# Side-chain chemistry of a minibinder against a Methylophilaceae ABC transporter ATP-binding protein

The site on this ABC transporter ATP-binding protein from Methylophilaceae mixes greasy and charged surface. Leucines, isoleucines and aromatic rings lie among aspartates and histidines, so a binder has to cover nonpolar side chains without stranding polar ones. All structures and binding outcomes here come from computation, with none measured in an experiment.

Target sequence: MPSVFLHDPPRPDAETFSLLAGRPVNAHTILARPGLMFDLSLLDNLFIATHLGHAPPNPVAIQQLDQLFMRCGAPIDWPSLAHSFPEQVSATERAKIWISRALLCNPRVLQLQRSDWPIGSLQAAQFQQAYAQQFPWRQLAWLEAHAEEEVIP

Starting binder, a 70-residue minibinder: HFRLSDEELREKVDKILRHFSPDQIEELKEKYGTDNLDELKEKLKDILKDFYKELDDYYKDMYGDEEEEQ

Here is the predicted structure of the unmutated complex.
């Protein structure tokens, strides 16, 4: 089973199954895309990422997501996720889910589309700072309107 | 904390699989070592059940203590 340790870099997922979790750019990079399955709960939307070749999330991965959004001032309300559907929650709540969905694929590089931001209460600069604090071994890359196929360091 | 019956979990698996193409379903079958869709569905049901349980356990460990530990 694959595992993630806080002190070791996560192993990148080279499979194409990440299409439901985001858009794979290469073996190490995923572009997080808005677009939840509106007939699934928020929690089930997260579950999809774990079925495409990932082990179920372990407590470390869940803790990392929880801490990330606490750092953003937008903590995840975990109990509500099982009973909430995308149409019932704010854009901020939806974004926490589709970003977390991409992160459960353990990318070395998370890409975000600048034009999607700000998202409700989530500000790009605040998120970038929180991401760098939570995942110092990973990279966050911001894309402008149409540079989807290439990652520029 | 979340108590879902096996029937509720199977219904969720059915809804989830509607989002996968036939090729993705075959990839799932290979990953879980089965060539039978019904067996795949049961494996996914058990995994989904474990996913709900792990999140419930995480929430209890991190937030179930309302005693202000810090």
């Amino acid at each position: 089973m694959p595992s993630v340790f806080l002190h070791d870099p996560p192993r990148p997922d080279a499979e194409t199954f990440s299409l439901l979790a985001g858009r794979p750019v290469n073996a190490h990079t995923i572009l997080a895309r808005p677009g939840l399955m509106f007939d699934l709960s928020l929690l089930d939307n997260l579950f999809i990422a774990t079925h495409l070749g990932h082990a179920p999330p372990n407590p470390v991965a869940i803790q990392q997501l929880d801490q990330l959004f606490m750092r953003c001032g937008a903590p995840i309300d975990w109990p509500s996720l099982a009973h909430s559907f995308p149409e019932q929650v704010s854009a901020t709540e939806r974004a926490k889910i589709w970003i977390s969905r991409a992160l459960l694929c353990n990318p070395r590089v998370l890409q975000l589309q600048r034009s999607d931001w700000p998202i409700g209460s989530l500000q790009a600069a605040q998120f970038q700072q929180a991401y760098a604090q939570q995942f110092p071994w990973r990279q966050l890359a911001w894309l402008e309107a149409h540079a989807e196929e290439e990652v520029i360091p | 904390h979340f108590r879902l019956s096996d029937e509720e979990l199977r219904e969720k698996v059915d809804k989830i699989l509607r989002h996968f193409s036939p090729d993705q379903i075959e990839e799932l079958k290979e990953k879980y070592g089965t060539d039978n869709l019904d067996e795949l569905k049961e494996k996914l049901k058990d995994i989904l059940k474990d996913f709900y349980k792990e999140l419930d356990d995480y929430y209890k460990d991190m937030y179930g203590d309302e005693e202000e530990e810090q």

Each variant is built from the best design so far and compared with it. Substitutions are always in the binder.

## Phenylalanine 2 to leucine, lysine 12 to glutamine

Changing phenylalanine 2 to leucine and lysine 12 to glutamine lowers predicted affinity. In the starting binder, the loop residue Phe2 rests on target Pro79 and Ala82, while Lys12 in helix 1 forms a salt bridge with target Asp44. The variant cannot be placed reliably, and losing either the ring or the charge could be responsible.

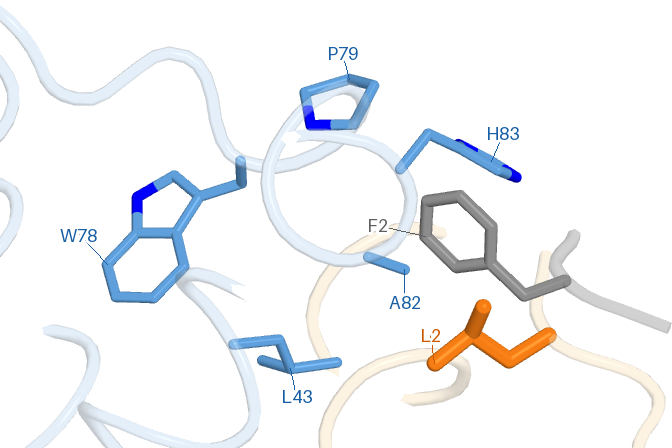
Phenylalanine 2 to leucine near target Pro79 and Ala82, with the old side chain gray, the new one orange and target residues blue. In every panel, a dashed line is a polar contact in that particular model; the discussion ignores those that don't recur across predictions.

## Glutamate 54 to phenylalanine, leucine 55 to tyrosine

With glutamate 54 to phenylalanine and leucine 55 to tyrosine, both in helix 3, predicted affinity is about the same. Phe54 covers target Pro57, Pro59 and Ile62, where glutamate only grazed Pro57. Tyr55 keeps target Leu43 but trades packing against Ile62 and Trp78 for a hydrogen bond to the Trp78 backbone. The binder shifts and helix 1 loses some packing, which may offset the gains.

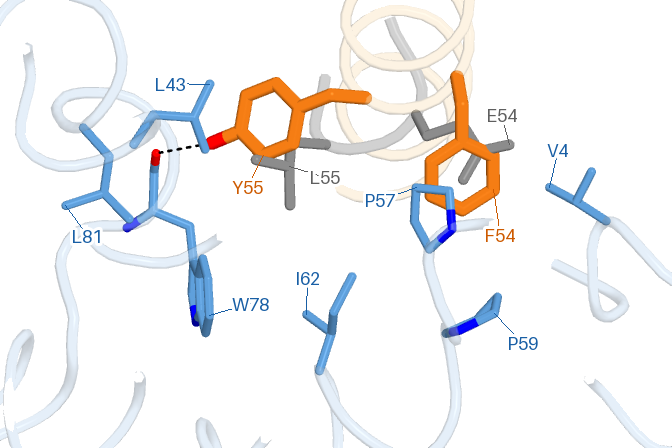
Leucine 55 to tyrosine and glutamate 54 to phenylalanine, with target Leu43, Pro57, Ile62 and Trp78.

## Glutamate 54 to alanine, tyrosine 58 to glutamate

Predicted affinity is essentially unchanged by glutamate 54 to alanine and tyrosine 58 to glutamate. Binder position 54 remains at the fringe of target Pro57. Tyr58, in helix 3, lay against target Ile62 and Gln63 and hydrogen-bonded to Asp66, whereas the glutamate bonds to Gln63. The binder settles differently, perhaps making room for the new charge.

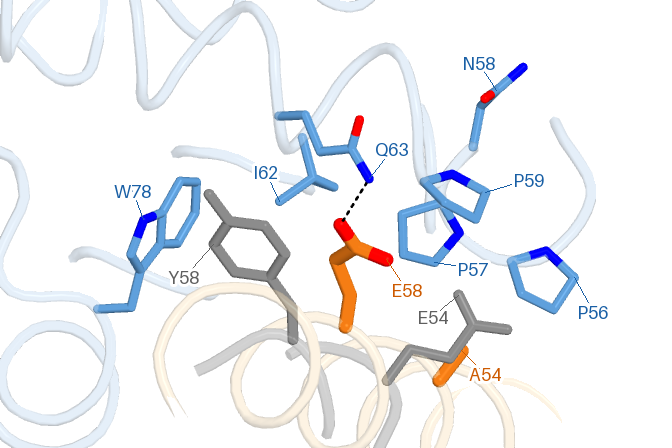
Tyrosine 58 to glutamate and glutamate 54 to alanine, with target Pro57, Ile62 and Gln63.

## Phenylalanine 51 to tyrosine, tyrosine 52 to threonine

Phenylalanine 51 to tyrosine with tyrosine 52 to threonine is predicted to diminish binding. In helix 3, Phe51 sits among target Leu43, Leu46, Phe47 and Pro57, and Tyr52 hydrogen-bonds to target Asp44. No dependable model of the new complex emerges. A hydroxyl may be unwelcome in that greasy patch, or threonine may be too short to reach the aspartate.

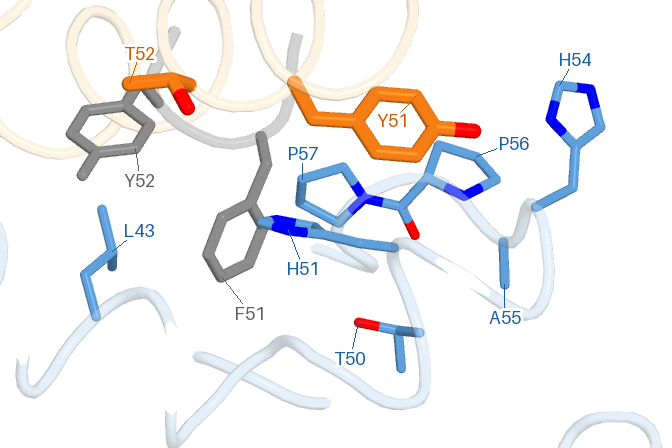
Phenylalanine 51 to tyrosine and tyrosine 52 to threonine, with target Leu43, Thr50 and Pro57.

## Tyrosine 58 to glutamine, tyrosine 63 to lysine

Tyrosine 58 to glutamine and tyrosine 63 to lysine leave predicted affinity about level. Both of these helix 3 tyrosines hydrogen-bonded to target Asp66. Gln58 instead bonds to the backbone of target Pro57, and Lys63 finds no lasting partner. The binder moves, and its Tyr32 reaches target Leu52 and His54, possibly in compensation.

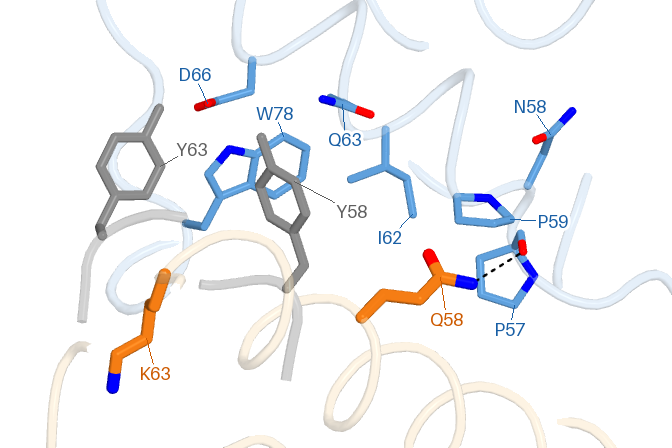
Tyrosine 58 to glutamine and tyrosine 63 to lysine, with target Pro57, Pro59 and Asp66.

## Isoleucine 47 to serine, leucine 48 to tyrosine

Isoleucine 47 to serine plus leucine 48 to tyrosine, in helix 3, makes little difference to predicted affinity. Serine gives up most of the isoleucine's packing on target Phe47 and His51. Tyr48 retains the leucine's contact with target Phe47 and adds hydrogen bonds to Asp44, but binder Tyr52 loses its own bond there. One donor appears simply to replace another.

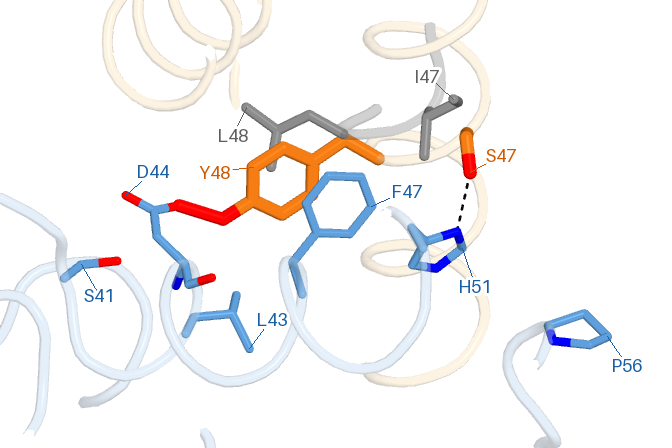
Leucine 48 to tyrosine and isoleucine 47 to serine, with target Asp44, Phe47 and His51.

## Lysine 15 to glutamine, isoleucine 47 to threonine

Predicted affinity holds steady with lysine 15 to glutamine and isoleucine 47 to threonine. In helix 1, either residue at position 15 only brushes target Asp39 and Leu40. Threonine, branched like isoleucine, still meets target Phe47 but loses His51, a contact that seems dispensable here.

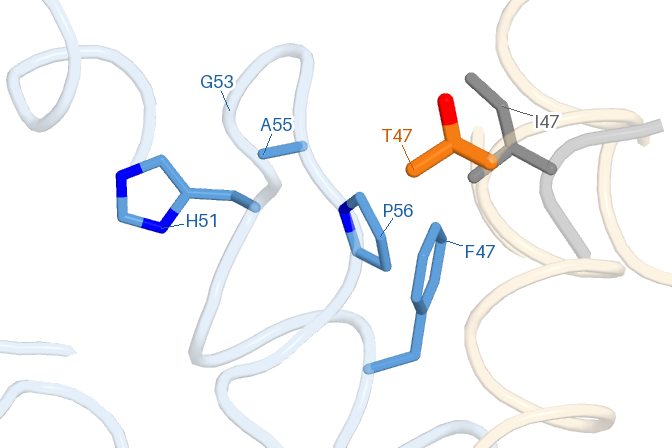
Isoleucine 47 to threonine beside target Phe47 and His51.

## Lysine 15 to phenylalanine, tyrosine 63 to glutamate

For lysine 15 to phenylalanine with tyrosine 63 to glutamate, predicted affinity is lower. The variant's placement is too uncertain to read contacts from. Glutamate replaces a hydrogen-bond donor to target Asp66 with a like charge, so repulsion is plausible, although the new ring near target Asp39 could also contribute. The starting design remains the best design so far.

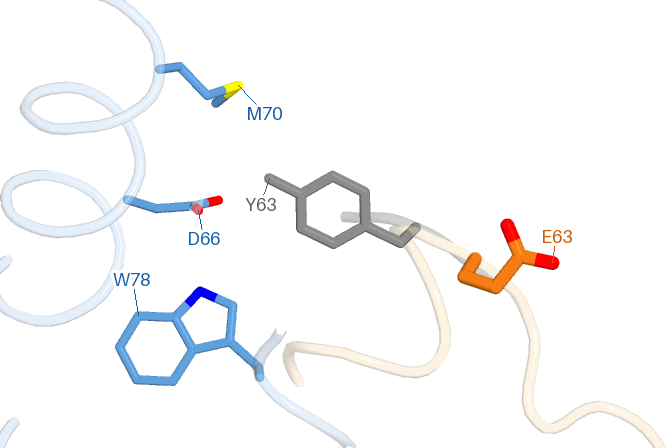
Tyrosine 63 to glutamate, laid onto the earlier design's pose, near target Asp66, Met70 and Trp78.

## Leucine 55 to alanine, methionine 62 to arginine

Leucine 55 to alanine together with methionine 62 to arginine is predicted to boost binding greatly. Ala55 keeps target Leu43 while releasing Ile62 and Trp78. Farther along helix 3, Met62 had no stable partner, but Arg62 forms a salt bridge with target Asp66 and lies against Met70. Binder His19 and Phe20 also pick up target Phe17.

Arginine suits an acid beside a nonpolar residue, pairing its tip with one and its stem with the other. The smaller alanine may also let the helix seat better, and the two effects cannot be separated. Both substitutions are carried forward.

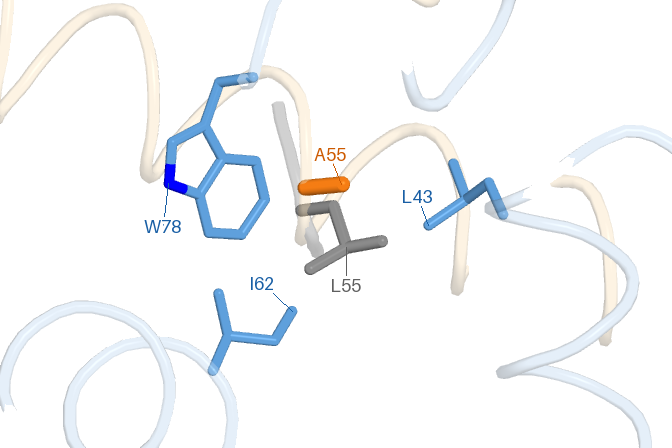
Leucine 55 to alanine beside target Leu43, Ile62 and Trp78.

## Phenylalanine 51 to lysine, glutamate 54 to aspartate

Predicted affinity is far lower after phenylalanine 51 to lysine and glutamate 54 to aspartate. The model no longer settles on a credible complex. Glu54 hardly met target Ile62, so the likelier cause is a charged lysine replacing the ring among target Leu43, Leu46 and Phe47. Aspartate's poor helix-forming tendency could add to the cost.

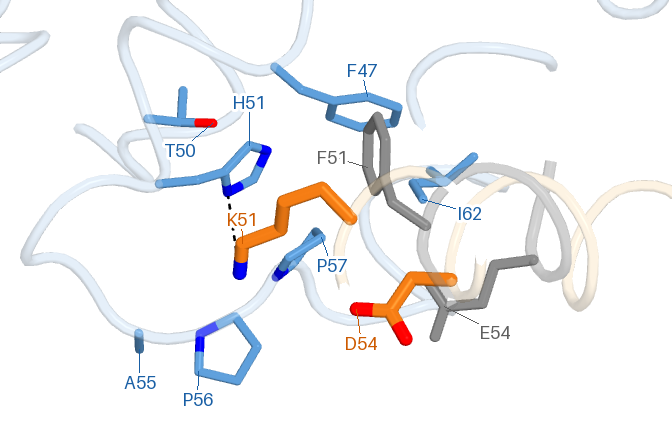
Phenylalanine 51 to lysine and glutamate 54 to aspartate, with target Phe47, Thr50 and Ile62.

## Lysine 15 to aspartate, phenylalanine 51 to tryptophan

Combining lysine 15 to aspartate with phenylalanine 51 to tryptophan gives lower predicted affinity. Trp51 keeps the phenylalanine's partners, extends to target Thr50, Pro57, Ile62 and Leu104, and hydrogen-bonds to the Leu43 backbone. However, binder Phe2, His19 and Phe20 each lose some packing. The larger ring may disturb the overall fit, or Asp15, though peripheral, may be repelled by target Asp39.

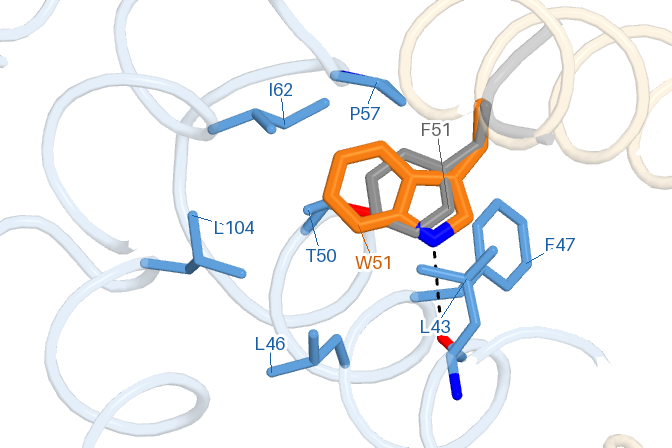
Phenylalanine 51 to tryptophan among target Leu43, Leu46, Phe47 and Leu104.

## Phenylalanine 2 to valine, arginine 62 to alanine

Phenylalanine 2 to valine and arginine 62 to alanine are together predicted to diminish binding. Phe2 lay on target Trp78 and Ala82, and Arg62 engaged target Asp66 and Met70. Neither shorter replacement stays in touch with the target, so both lost contacts are plausible causes.

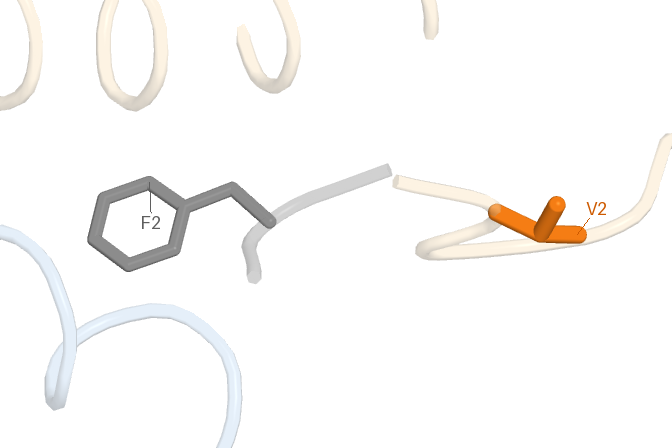
Phenylalanine 2 to valine, with the old binder laid onto the new pose and no target residue near enough to draw.

## Isoleucine 16 to methionine, glutamate 54 to leucine

Isoleucine 16 to methionine with glutamate 54 to leucine lowers predicted affinity. In helix 1, Met16 keeps target Leu40, Phe47 and Ile48 and adds Asp44. The previously marginal position 54 now spreads over target Pro57, Asn58, Pro59 and Ile62. Binder Phe2 slips off target Trp78, but the contacts give no clear explanation for the decline.

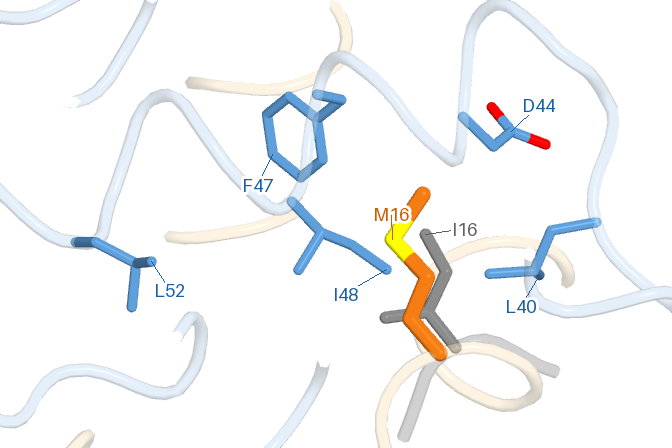
Isoleucine 16 to methionine beside target Leu40, Asp44, Phe47 and Ile48.

## Tyrosine 58 to glutamate, arginine 62 to methionine

With tyrosine 58 to glutamate and arginine 62 to methionine, predicted affinity is lower. Glu58 still touches target Ile62, Gln63 and Trp78, but puts a negative charge near Asp66 in place of a hydrogen bond. Methionine removes the salt bridge to that same aspartate. Since Glu58 was tolerated earlier in a shifted pose, the loss of arginine may matter more.

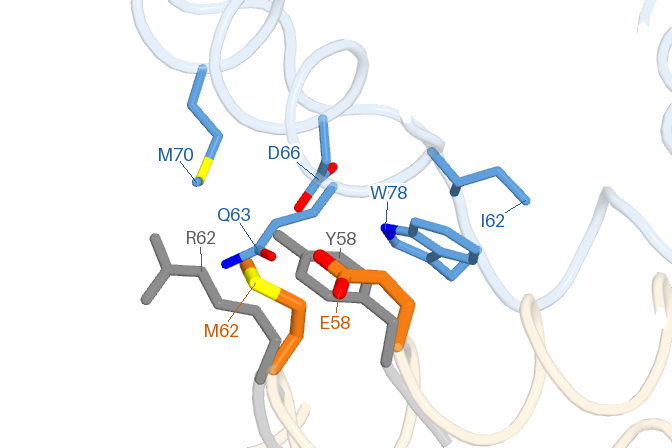
Tyrosine 58 to glutamate and arginine 62 to methionine, with target Ile62, Asp66 and Met70.

## Histidine 1 to serine, isoleucine 47 to leucine

Predicted affinity is higher with histidine 1 to serine and isoleucine 47 to leucine. The binder's first residue hydrogen-bonds through its backbone to target His83 either way, and leucine meets target Phe47 and His51 as isoleucine did. These contacts do not account for the gain, though leucine's greater preference for helices might help. Both substitutions join the best design so far.

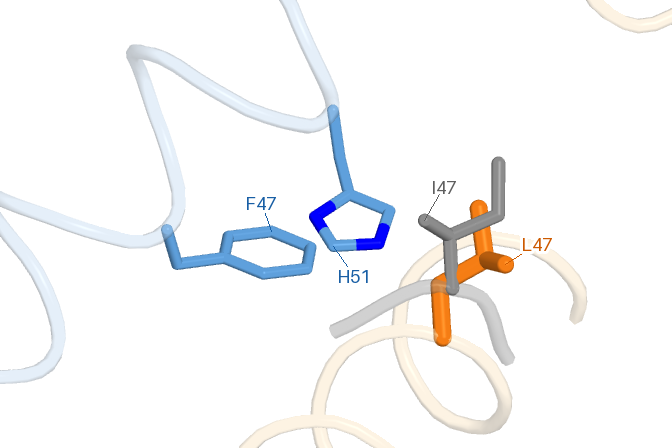
Isoleucine 47 to leucine against target Phe47 and His51.

## Glutamine 24 to arginine, glutamate 54 to glutamine

Glutamine 24 to arginine and glutamate 54 to glutamine produce no clear change in predicted affinity. In helix 2, Arg24 just reaches target Leu52, where glutamine had no regular contact. Gln54 loses the glutamate's packing on target Ile62. Both positions appear peripheral, and neither substitution is kept.

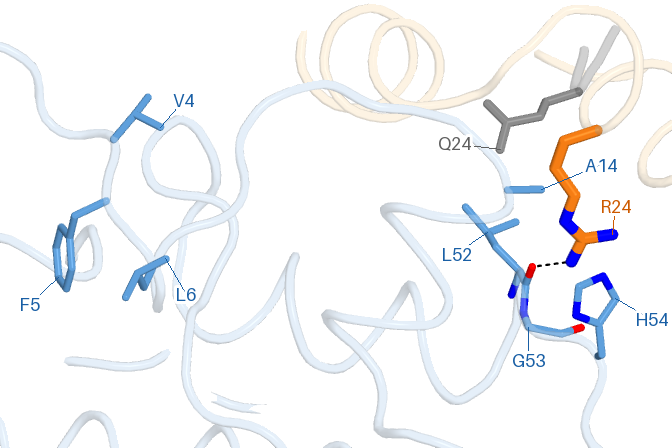
Glutamine 24 to arginine near target Leu52, Gly53 and His54.

## The resulting design

The best design overall carries histidine 1 to serine, isoleucine 47 to leucine, leucine 55 to alanine and methionine 62 to arginine. Its interface is modelled with confidence, and its predicted affinity is far higher than that of the starting binder.

Final sequence: SFRLSDEELREKVDKILRHFSPDQIEELKEKYGTDNLDELKEKLKDLLKDFYKEADDYYKDRYGDEEEEQ

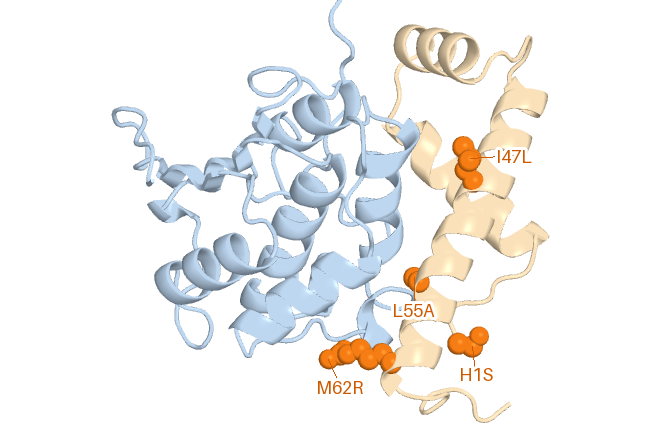
The final complex, with the target pale blue, the binder pale orange and side chains that differ from the start as orange spheres.

## What the predictions favor

The predictions favor a nonpolar core of binder Ile16, Leu47, Leu48 and Phe51 around target Phe47, with Phe51 also covering Leu43 and Leu46. Binder Phe2 and Phe20 add rings at the edges. Every variant replacing Phe51 or Phe2 has lower predicted affinity, although each also carries another substitution.

The target's aspartates are best met by donors and positive charges: binder His19 for Asp39, Lys12 and Tyr52 for Asp44, and Tyr58 for Asp66. Arginine at binder position 62, paired with a small alanine at 55, accompanies the largest predicted gain, and both variants removing it fare worse. Its salt bridge to target Asp66 is not among the final model's main contacts, however, so that explanation remains tentative.

The predictions argue against charge or extra bulk at binder position 51 and, less firmly, against new acids near target Asp39 and Asp66. Added contact alone is a poor guide, since larger nonpolar side chains at binder positions 51 and 54 touch more of the target in variants with no predicted benefit.